# Nanobody edits against an acidic helix of NUDT15

The surface covered by this nanobody centred on an acidic helix of nucleotide triphosphate diphosphatase NUDT15, from Orbiculariae. A tyrosine, a leucine and an arginine sat among the helix's carboxylates, with largely polar loops on either side. All structures and binding outcomes described here were computed, and none was measured.

Target sequence: MADGSPKVLKKRPGVGVAVLVTNNLYPNCVILGKRKGNVGAGLYQLPGGHLEFGESWEDAAYREVLEETGLQIKNIKYFHAVNSVVKEQNYHYVTVFMKAEIDEQGISEPVNMEPEKCDGWKWVMWDEMPSENSLFWALKDLWKQRMNPFHT

Starting nanobody: QVQLVESGGGLVQAGDSLRLSCAASGLTDGIFFMGWFRQAPGREREFVASIFISIGKTYGTDSVKGRFAISRDNAKNTMYLQMNSLKPEDTAVYYCAAVRKTPSGDYQLYWGQGTQVTVSS

Folding the sequences together gives this model.
Amino acid sequence: MADGSPKVLKKRPGVGVAVLVTNNLYPNCVILGKRKGNVGAGLYQLPGGHLEFGESWEDAAYREVLEETGLQIKNIKYFHAVNSVVKEQNYHYVTVFMKAEIDEQGISEPVNMEPEKCDGWKWVMWDEMPSENSLFWALKDLWKQRMNPFHT
Amino acid sequence: QVQLVESGGGLVQAGDSLRLSCAASGLTDGIFFMGWFRQAPGREREFVASIFISIGKTYGTDSVKGRFAISRDNAKNTMYLQMNSLKPEDTAVYYCAAVRKTPSGDYQLYWGQGTQVTVSS
Repeated sequence: MADGSPKVLKKRPGVGVAVLVTNNLYPNCVILGKRKGNVGAGLYQLPGGHLEFGESWEDAAYREVLEETGLQIKNIKYFHAVNSVVKEQNYHYVTVFMKAEIDEQGISEPVNMEPEKCDGWKWVMWDEMPSENSLFWALKDLWKQRMNPFHT
Repeated sequence: QVQLVESGGGLVQAGDSLRLSCAASGLTDGIFFMGWFRQAPGREREFVASIFISIGKTYGTDSVKGRFAISRDNAKNTMYLQMNSLKPEDTAVYYCAAVRKTPSGDYQLYWGQGTQVTVSS
């Protein structure tokens, strides 16, 4: 049977990691930054990015935090996963949230390593998160499910 | 036990090149990351370049991209940083770092002693 229609590749969701980076010197805080660029610009995000082929979730968490903030982390553990679909933005990602602690043998404060992608990184108390509608979609979905990294 | 020893630093002029080496000993299976950091006087140590071994990914920060190249000789367990087109702002102590991923999933960070790079104008 000949199908005269052009072949359309099946579109699949992406997989990413996002990291709830914690520090005992800043109780109940995580690191947030405001996105720049084309996707979700102006929305607050955790450090994170694509899961690369062959990469464990923990390795992706370590790598993305280092590349974006210069921070080194330890005690990296799975926390939660969300399936985020924002059709009007052509966005579909499964995001794996990892929780981790700053490794005190590394630097103590985040550096904005990729200033074309982010406005900077700050410690933000979980109870003082920006409004739900200012959160990047994966983080918004985590927040809406009431997943608190400090009380689970 | 685990030791990282940097070499290759020195005093050079702007525009010159240097090649840093980091020799690792006592490291076993599970090396996940090797990389270079630098610290200028009065500043925090900052990330420069890395190899993420499990996925074969190299990364260089924007300040050094196109000028520095990181590589690794697996047979010698040695990492290199080729630094070209050096600028006075590259003046710093350069530290080698390695991270071992244990079978239990712990990430163990090791530092070298550092090697001085001074770039005069």

Residues are numbered sequentially along each chain, not by an antibody scheme. At the start, the binder's Phe33, Phe37, Phe47 and Phe52 gathered around target Leu66, while its Phe32, Ser54, Lys101 and Tyr107 met target Asp59. Each variant was made from and compared with the current lead, initially this design.

## Tyr59His and Val99Thr

Tyr59His in CDR2 with Val99Thr in CDR3 improved the modelled interface. His59 still lay against target Glu67 but lacked the tyrosine's hydrogen bonds to that residue's backbone and to target Glu114. Where Val99 had only grazed target Tyr62, the similarly sized threonine packed against it and added a hydrogen bond. Binder Phe33 and Phe52 also reached Tyr62. Both edits were carried forward.

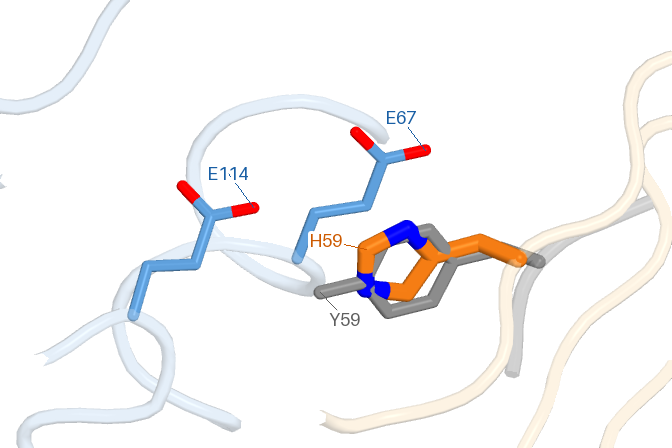
Tyr59His is shown with the old side chain in gray, the new one in orange, and target Glu67 and Glu114 in blue. In every panel, a dashed line is a polar contact in that particular model; the text counts only contacts that most of the models share.

## Phe32Ile and Lys101Ser

Phe32Ile in CDR1, paired with Lys101Ser in CDR3, was disfavored by the calculation. Isoleucine preserved the contacts with target Asp59 and Tyr62, but the short, neutral serine could not replace the lysine's salt bridge to Asp59. That loss was a plausible cause, though the edits were not separated. Neither was kept.

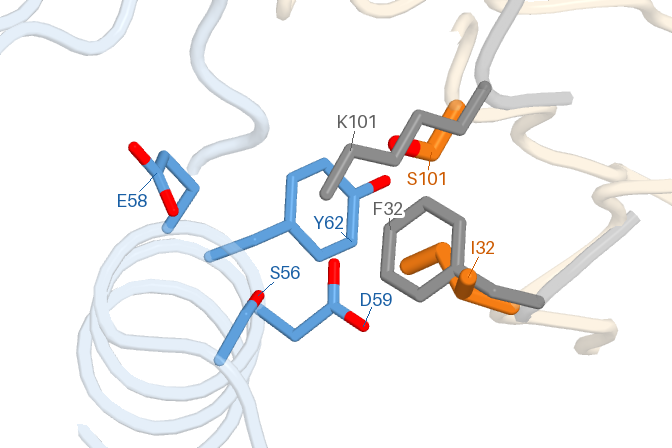
Phe32Ile and Lys101Ser appear beside target Ser56, Glu58, Asp59 and Tyr62.

## His59Tyr and Leu109Asn

Combining the reversion His59Tyr with Leu109Asn in CDR3 was predicted to be severely damaging, and the current lead stood. In that lead, His59 touched target Glu67, and Leu109 rested against target Gln72, Asp103 and Gln105. The variant could not be placed reliably on the target, leaving no new contacts to explain the result.

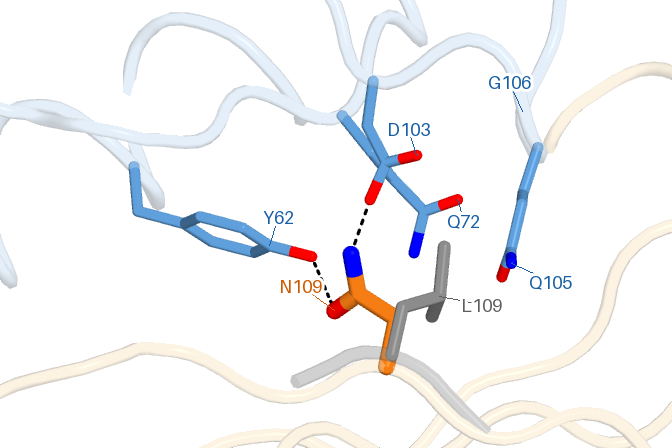
Leu109Asn is drawn with target Tyr62, Gln72, Asp103, Gln105 and Gly106.

## Phe32Ile and Thr99Val

With Phe32Ile and the reversion Thr99Val, the modelled interface deteriorated. Ile32 left target Tyr62 and only brushed target Asp59. Val99 still touched Tyr62 but had no hydroxyl to bond with it, and binder Phe33 lost its contact there too. A looser hold on this tyrosine may have been responsible. Both edits were dropped.

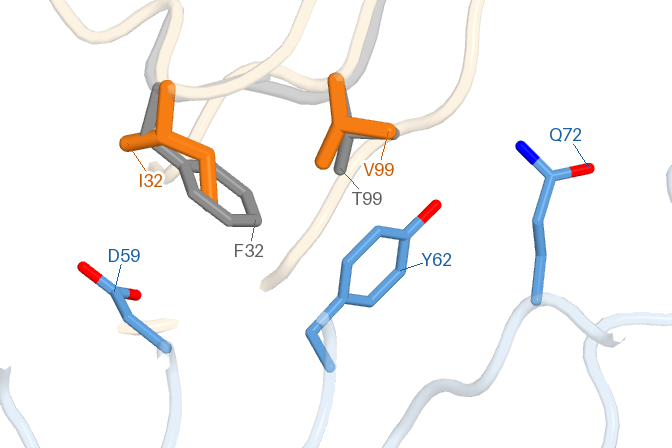
Thr99Val and Phe32Ile are shown near target Asp59, Tyr62 and Gln72.

## Ser50Tyr and Ile55Gln

The CDR2 edits Ser50Tyr and Ile55Gln were together expected to hurt, and were not retained. Ser50 had scarcely reached target Leu66, whereas the larger tyrosine packed against and hydrogen-bonded to target Glu67. Gln55, however, only skimmed the loop where isoleucine had rested on target Glu52 and Glu55. Binder Phe37, His59 and Thr61 also lost packing contacts, suggesting that the new bond came at the expense of the wider fit.

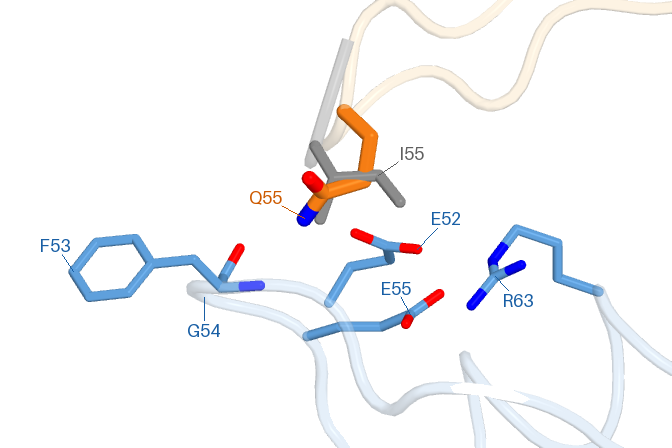
Ile55Gln appears with target Glu52, Phe53, Gly54, Glu55 and Arg63.

## Ile55Met and Tyr107Trp

Ile55Met in CDR2 and Tyr107Trp in CDR3 were strongly disfavored as a pair, leaving the current lead in place. Tyr107 had hydrogen-bonded to the side chain and backbone of target Asp59 while packing against target Glu58, Tyr62 and Ile76. Tryptophan, bulkier and without a hydroxyl, lay instead against target Lys74, Asn75 and Ile76. Met55 touched target Gly54 and Glu55, and binder Lys57 switched its salt bridge from target Glu67 to Glu52. Losing the Asp59 bonds was a likely cost, though the methionine may have contributed.

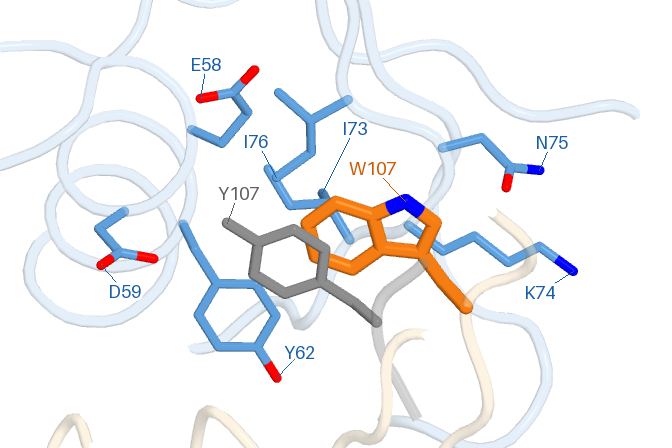
Tyr107Trp is shown among target Glu58, Asp59, Tyr62 and Ile73 through Ile76.

## Phe33Val and Leu109Arg

A variant carrying Phe33Val in CDR1 and Leu109Arg in CDR3 was predicted to be damaging and was set aside. The small valine lost the ring's contacts with target Tyr62 and Leu66. Arg109 kept target Gln72 but not Asp103 or Gln105, and framework residues Phe37 and Phe47 came away from target Gln72 and Leu66, respectively. Either edit could have contributed to this thinner packing.

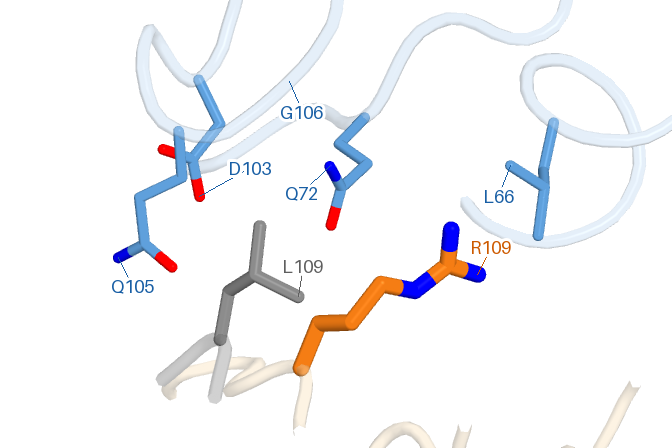
Leu109Arg is drawn beside target Leu66, Gln72, Asp103, Gln105 and Gly106.

## Gly30Ser

Gly30Ser in CDR1 was predicted to be advantageous and joined the current lead. Neither residue made a lasting contact with the target, so the contacts did not explain the gain. Serine allows fewer backbone conformations than glycine and might have steadied the loop.

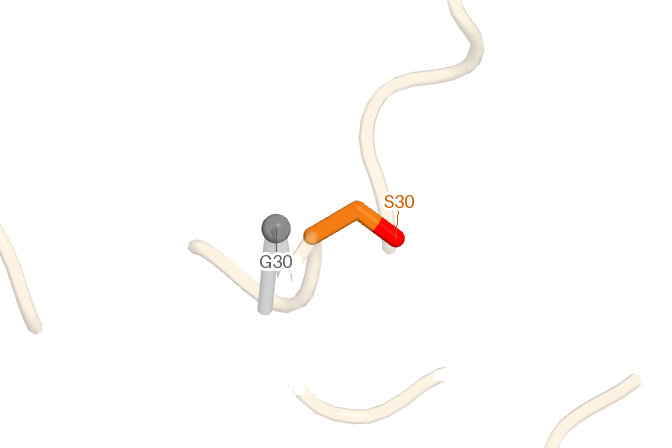
Gly30Ser is shown with no target residue near enough to draw.

## Phe33Trp

After Phe33Trp alone, the modelled interface deteriorated sharply, and the edit was discarded. Phenylalanine had spanned target Tyr62 and Leu66, a helical turn apart, whereas tryptophan touched only Leu66. A new hydrogen bond from binder His59 to the backbone of target Glu67 did not compensate. The larger ring probably fitted this stretch of helix poorly.

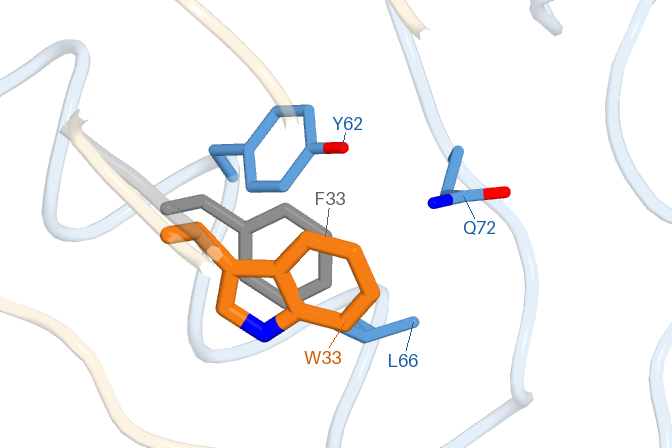
Phe33Trp appears with target Tyr62, Leu66 and Gln72.

## Phe52Tyr and Ile55Ser

Phe52Tyr with Ile55Ser, both in CDR2, was expected to hurt badly. Phe52 had covered target Tyr62, Arg63 and Leu66, but tyrosine instead packed against and hydrogen-bonded to target Asp59. Ser55 lost the isoleucine's hold on target Glu52 and Glu55, and binder Lys57 lost both its packing on target Arg63 and its salt bridge to target Glu67. The disruption across CDR2 could not be assigned to one edit, and neither was kept.

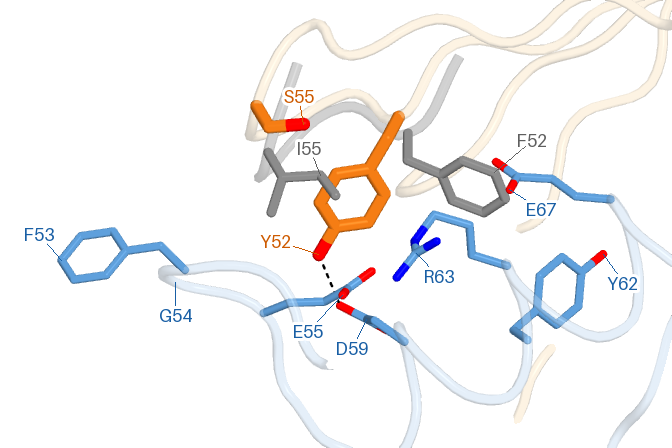
Phe52Tyr and Ile55Ser are shown with target residues including Glu55, Asp59, Tyr62, Arg63 and Glu67.

## Phe52Asp and Ser54Asn

The CDR2 pair Phe52Asp and Ser54Asn was predicted to be tolerated, with essentially no change, so the current lead stayed. Asp52 gave up the ring's packing and put a negative charge near target Glu55. Asn54, like the serine, hardly touched target Asp59. Although binder Phe33 gained a contact with target Arg63, the contacts did not explain why such unpromising chemistry cost so little.

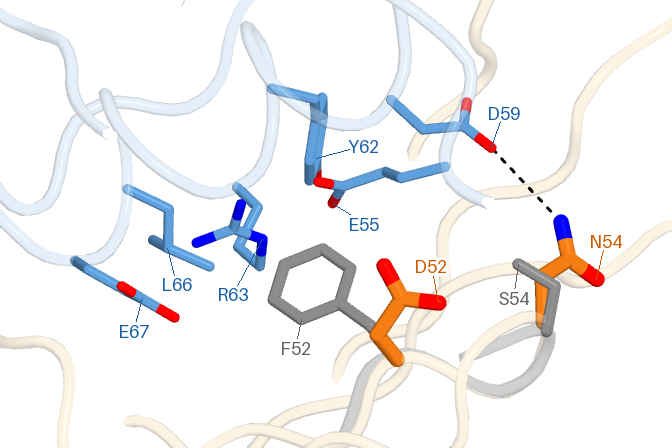
Phe52Asp and Ser54Asn are drawn with target Glu55, Asp59, Tyr62, Arg63, Leu66 and Glu67.

## His59Tyr

Made on its own, His59Tyr was disfavored by the calculation, and histidine remained. Tyrosine kept the packing on target Glu67 and recovered its hydrogen bonds to the Glu67 backbone and target Glu114. This variant isolated a preference for histidine that the contacts did not account for: extra hydrogen bonds were no guarantee of a better prediction.

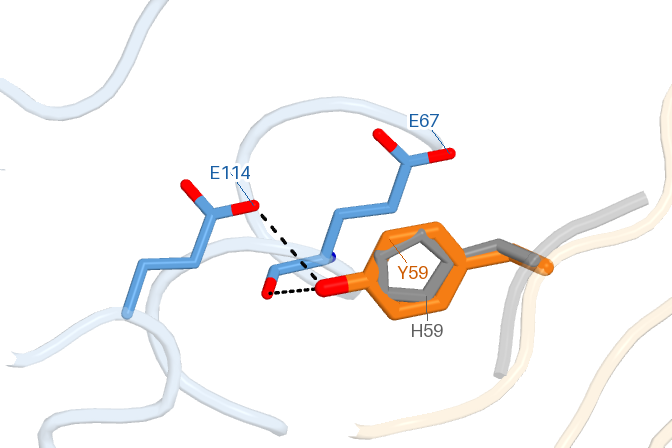
His59Tyr appears beside target Glu67 and Glu114.

## Ser50Gly and Lys57Arg

Ser50Gly and Lys57Arg in CDR2 were together expected to help, and both entered the current lead. Glycine gave up only a marginal contact with target Leu66. Lys57 had formed a salt bridge with target Glu67, while arginine bridged to both Glu67 and Glu52, still lying against the target's like-charged Arg63. Binder Ser54 and His59 gained hydrogen bonds to target Asp59 and Glu67, respectively. The broad guanidinium group plausibly suited the paired carboxylates, but the glycine may also have helped the loop settle.

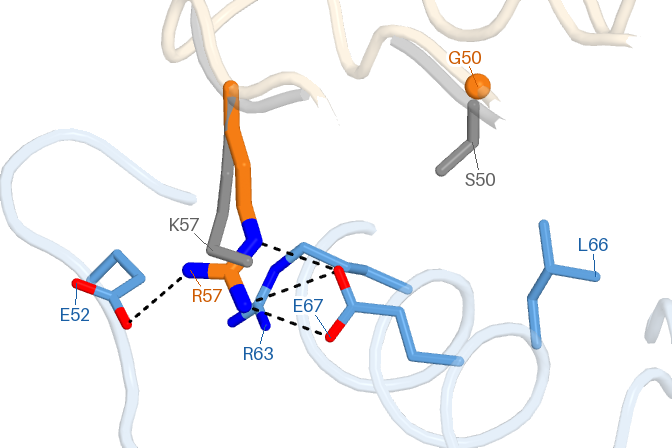
Lys57Arg and Ser50Gly are shown with target Glu52, Arg63, Leu66 and Glu67.

## Arg57Leu and Leu109Met

When Arg57Leu was combined with Leu109Met, the modelled interface deteriorated. Leu57 still touched target Arg63 but could not form the salt bridges to target Glu52 and Glu67. Met109 kept its packing on target Gln72 and Gln105, losing Asp103 and the backbone hydrogen bond to Gln105. Binder Ser54 and Trp111 also lost hydrogen bonds. Both sites thus offered plausible causes, and neither edit was adopted.

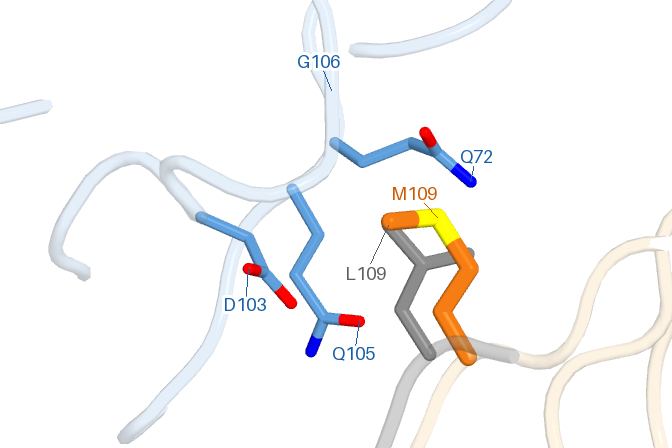
Leu109Met is drawn near target Gln72, Asp103, Gln105 and Gly106.

## Phe52Leu

The single edit Phe52Leu was predicted to be highly damaging, so phenylalanine stayed. The ring had reached target Arg63, Leu66 and Glu67, while leucine reached only Arg63. Binder Ile55, Lys101 and Leu109 lost contacts as well. Reduced packing may have mattered, but it was an incomplete explanation, because aspartate had been tolerated here alongside Ser54Asn in an earlier lead.

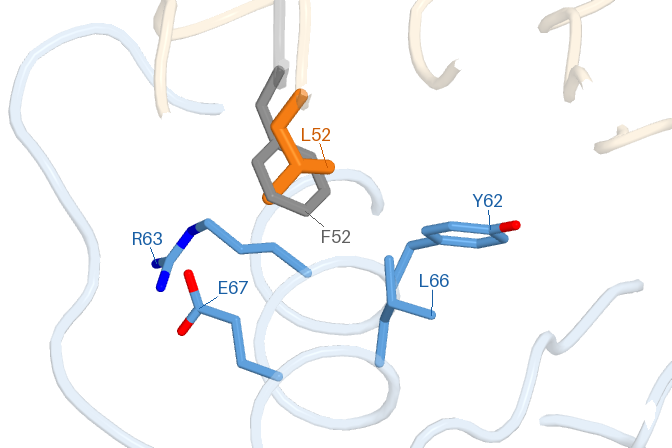
Phe52Leu appears with target Tyr62, Arg63, Leu66 and Glu67.

## Ile55Asp and Asp106Thr

Ile55Asp in CDR2 with Asp106Thr in CDR3 was heavily disfavored by the calculation and was not carried forward. Asp55 merely grazed target Gly54 and Glu55, in place of the isoleucine's packing on target Glu52 and Glu55. Binder position 106 stayed at the fringe of target Asn75. Elsewhere, binder Phe52 shifted from target Leu66 and Glu67 toward Tyr62, and binder Phe32 left target Asp59, suggesting a disturbance beyond the edited sites.

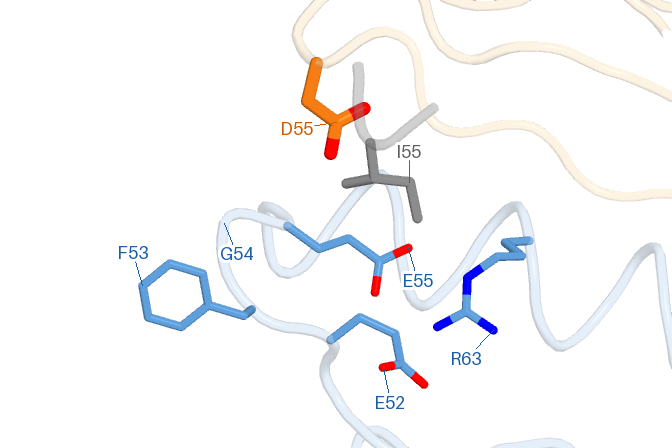
Ile55Asp is shown beside target Glu52, Phe53, Gly54, Glu55 and Arg63.

## Ile55Asp

By itself, Ile55Asp was expected to hurt, and the current lead was unchanged. Aspartate made no stable contact where isoleucine had met target Glu52 and Glu55, and binder Ser54 lost its hydrogen bond to target Asp59. A short, negative side chain probably suited this acidic loop poorly. The larger setback of the preceding pair suggested that Asp106Thr had added a cost in that combination.

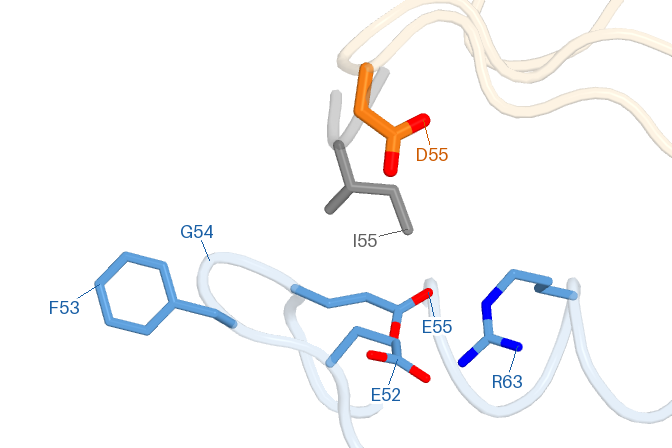
Ile55Asp is drawn with the target loop from Glu52 to Glu55 and target Arg63.

## The final design and what the target wants

The best design was the variant that introduced Ser50Gly and Lys57Arg, carrying Gly30Ser, Tyr59His and Val99Thr with it. The calculation strongly favored it over the start and modelled its interface with confidence.

Final nanobody: QVQLVESGGGLVQAGDSLRLSCAASGLTDSIFFMGWFRQAPGREREFVAGIFISIGRTHGTDSVKGRFAISRDNAKNTMYLQMNSLKPEDTAVYYCAATRKTPSGDYQLYWGQGTQVTVSS

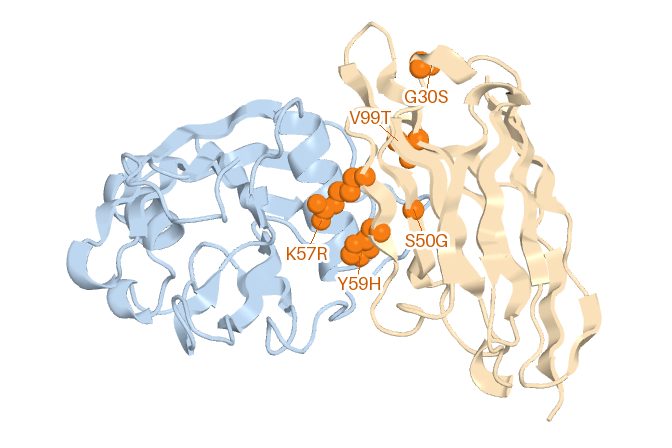
The whole final complex is shown with the target in pale blue, the binder in pale orange and the side chains that differ from the start as orange spheres.

The predictions favored aromatic packing along the target helix, with binder Phe32 and Phe33 on Tyr62, and binder Phe33, Phe37, Phe47 and Phe52 around Leu66. Around this core they favored matched polar groups: binder Lys101, Tyr107 and Ser54 at target Asp59, binder Arg57 between target Glu52 and Glu67, and the hydroxyl of binder Thr99 at target Tyr62. At the edges, the binder's aliphatic Ile55 and Leu109 lay against target loops, and its Trp111 bonded to the backbone of target Gln105. Much of this picture rested on paired edits or on contacts alone.

Single edits gave the clearest advice, favoring serine over glycine at binder position 30 and histidine over tyrosine at 59, and arguing against tryptophan at 33, leucine at 52 and aspartate at 55. Every variant that replaced Ile55 or Leu109 was disfavored, as were the pairs that removed the positive charge at binder position 57 or 101, or the tyrosine at 107. On this surface, the predictions favored keeping that packing and charge pairing intact over trading them for a new hydrogen bond.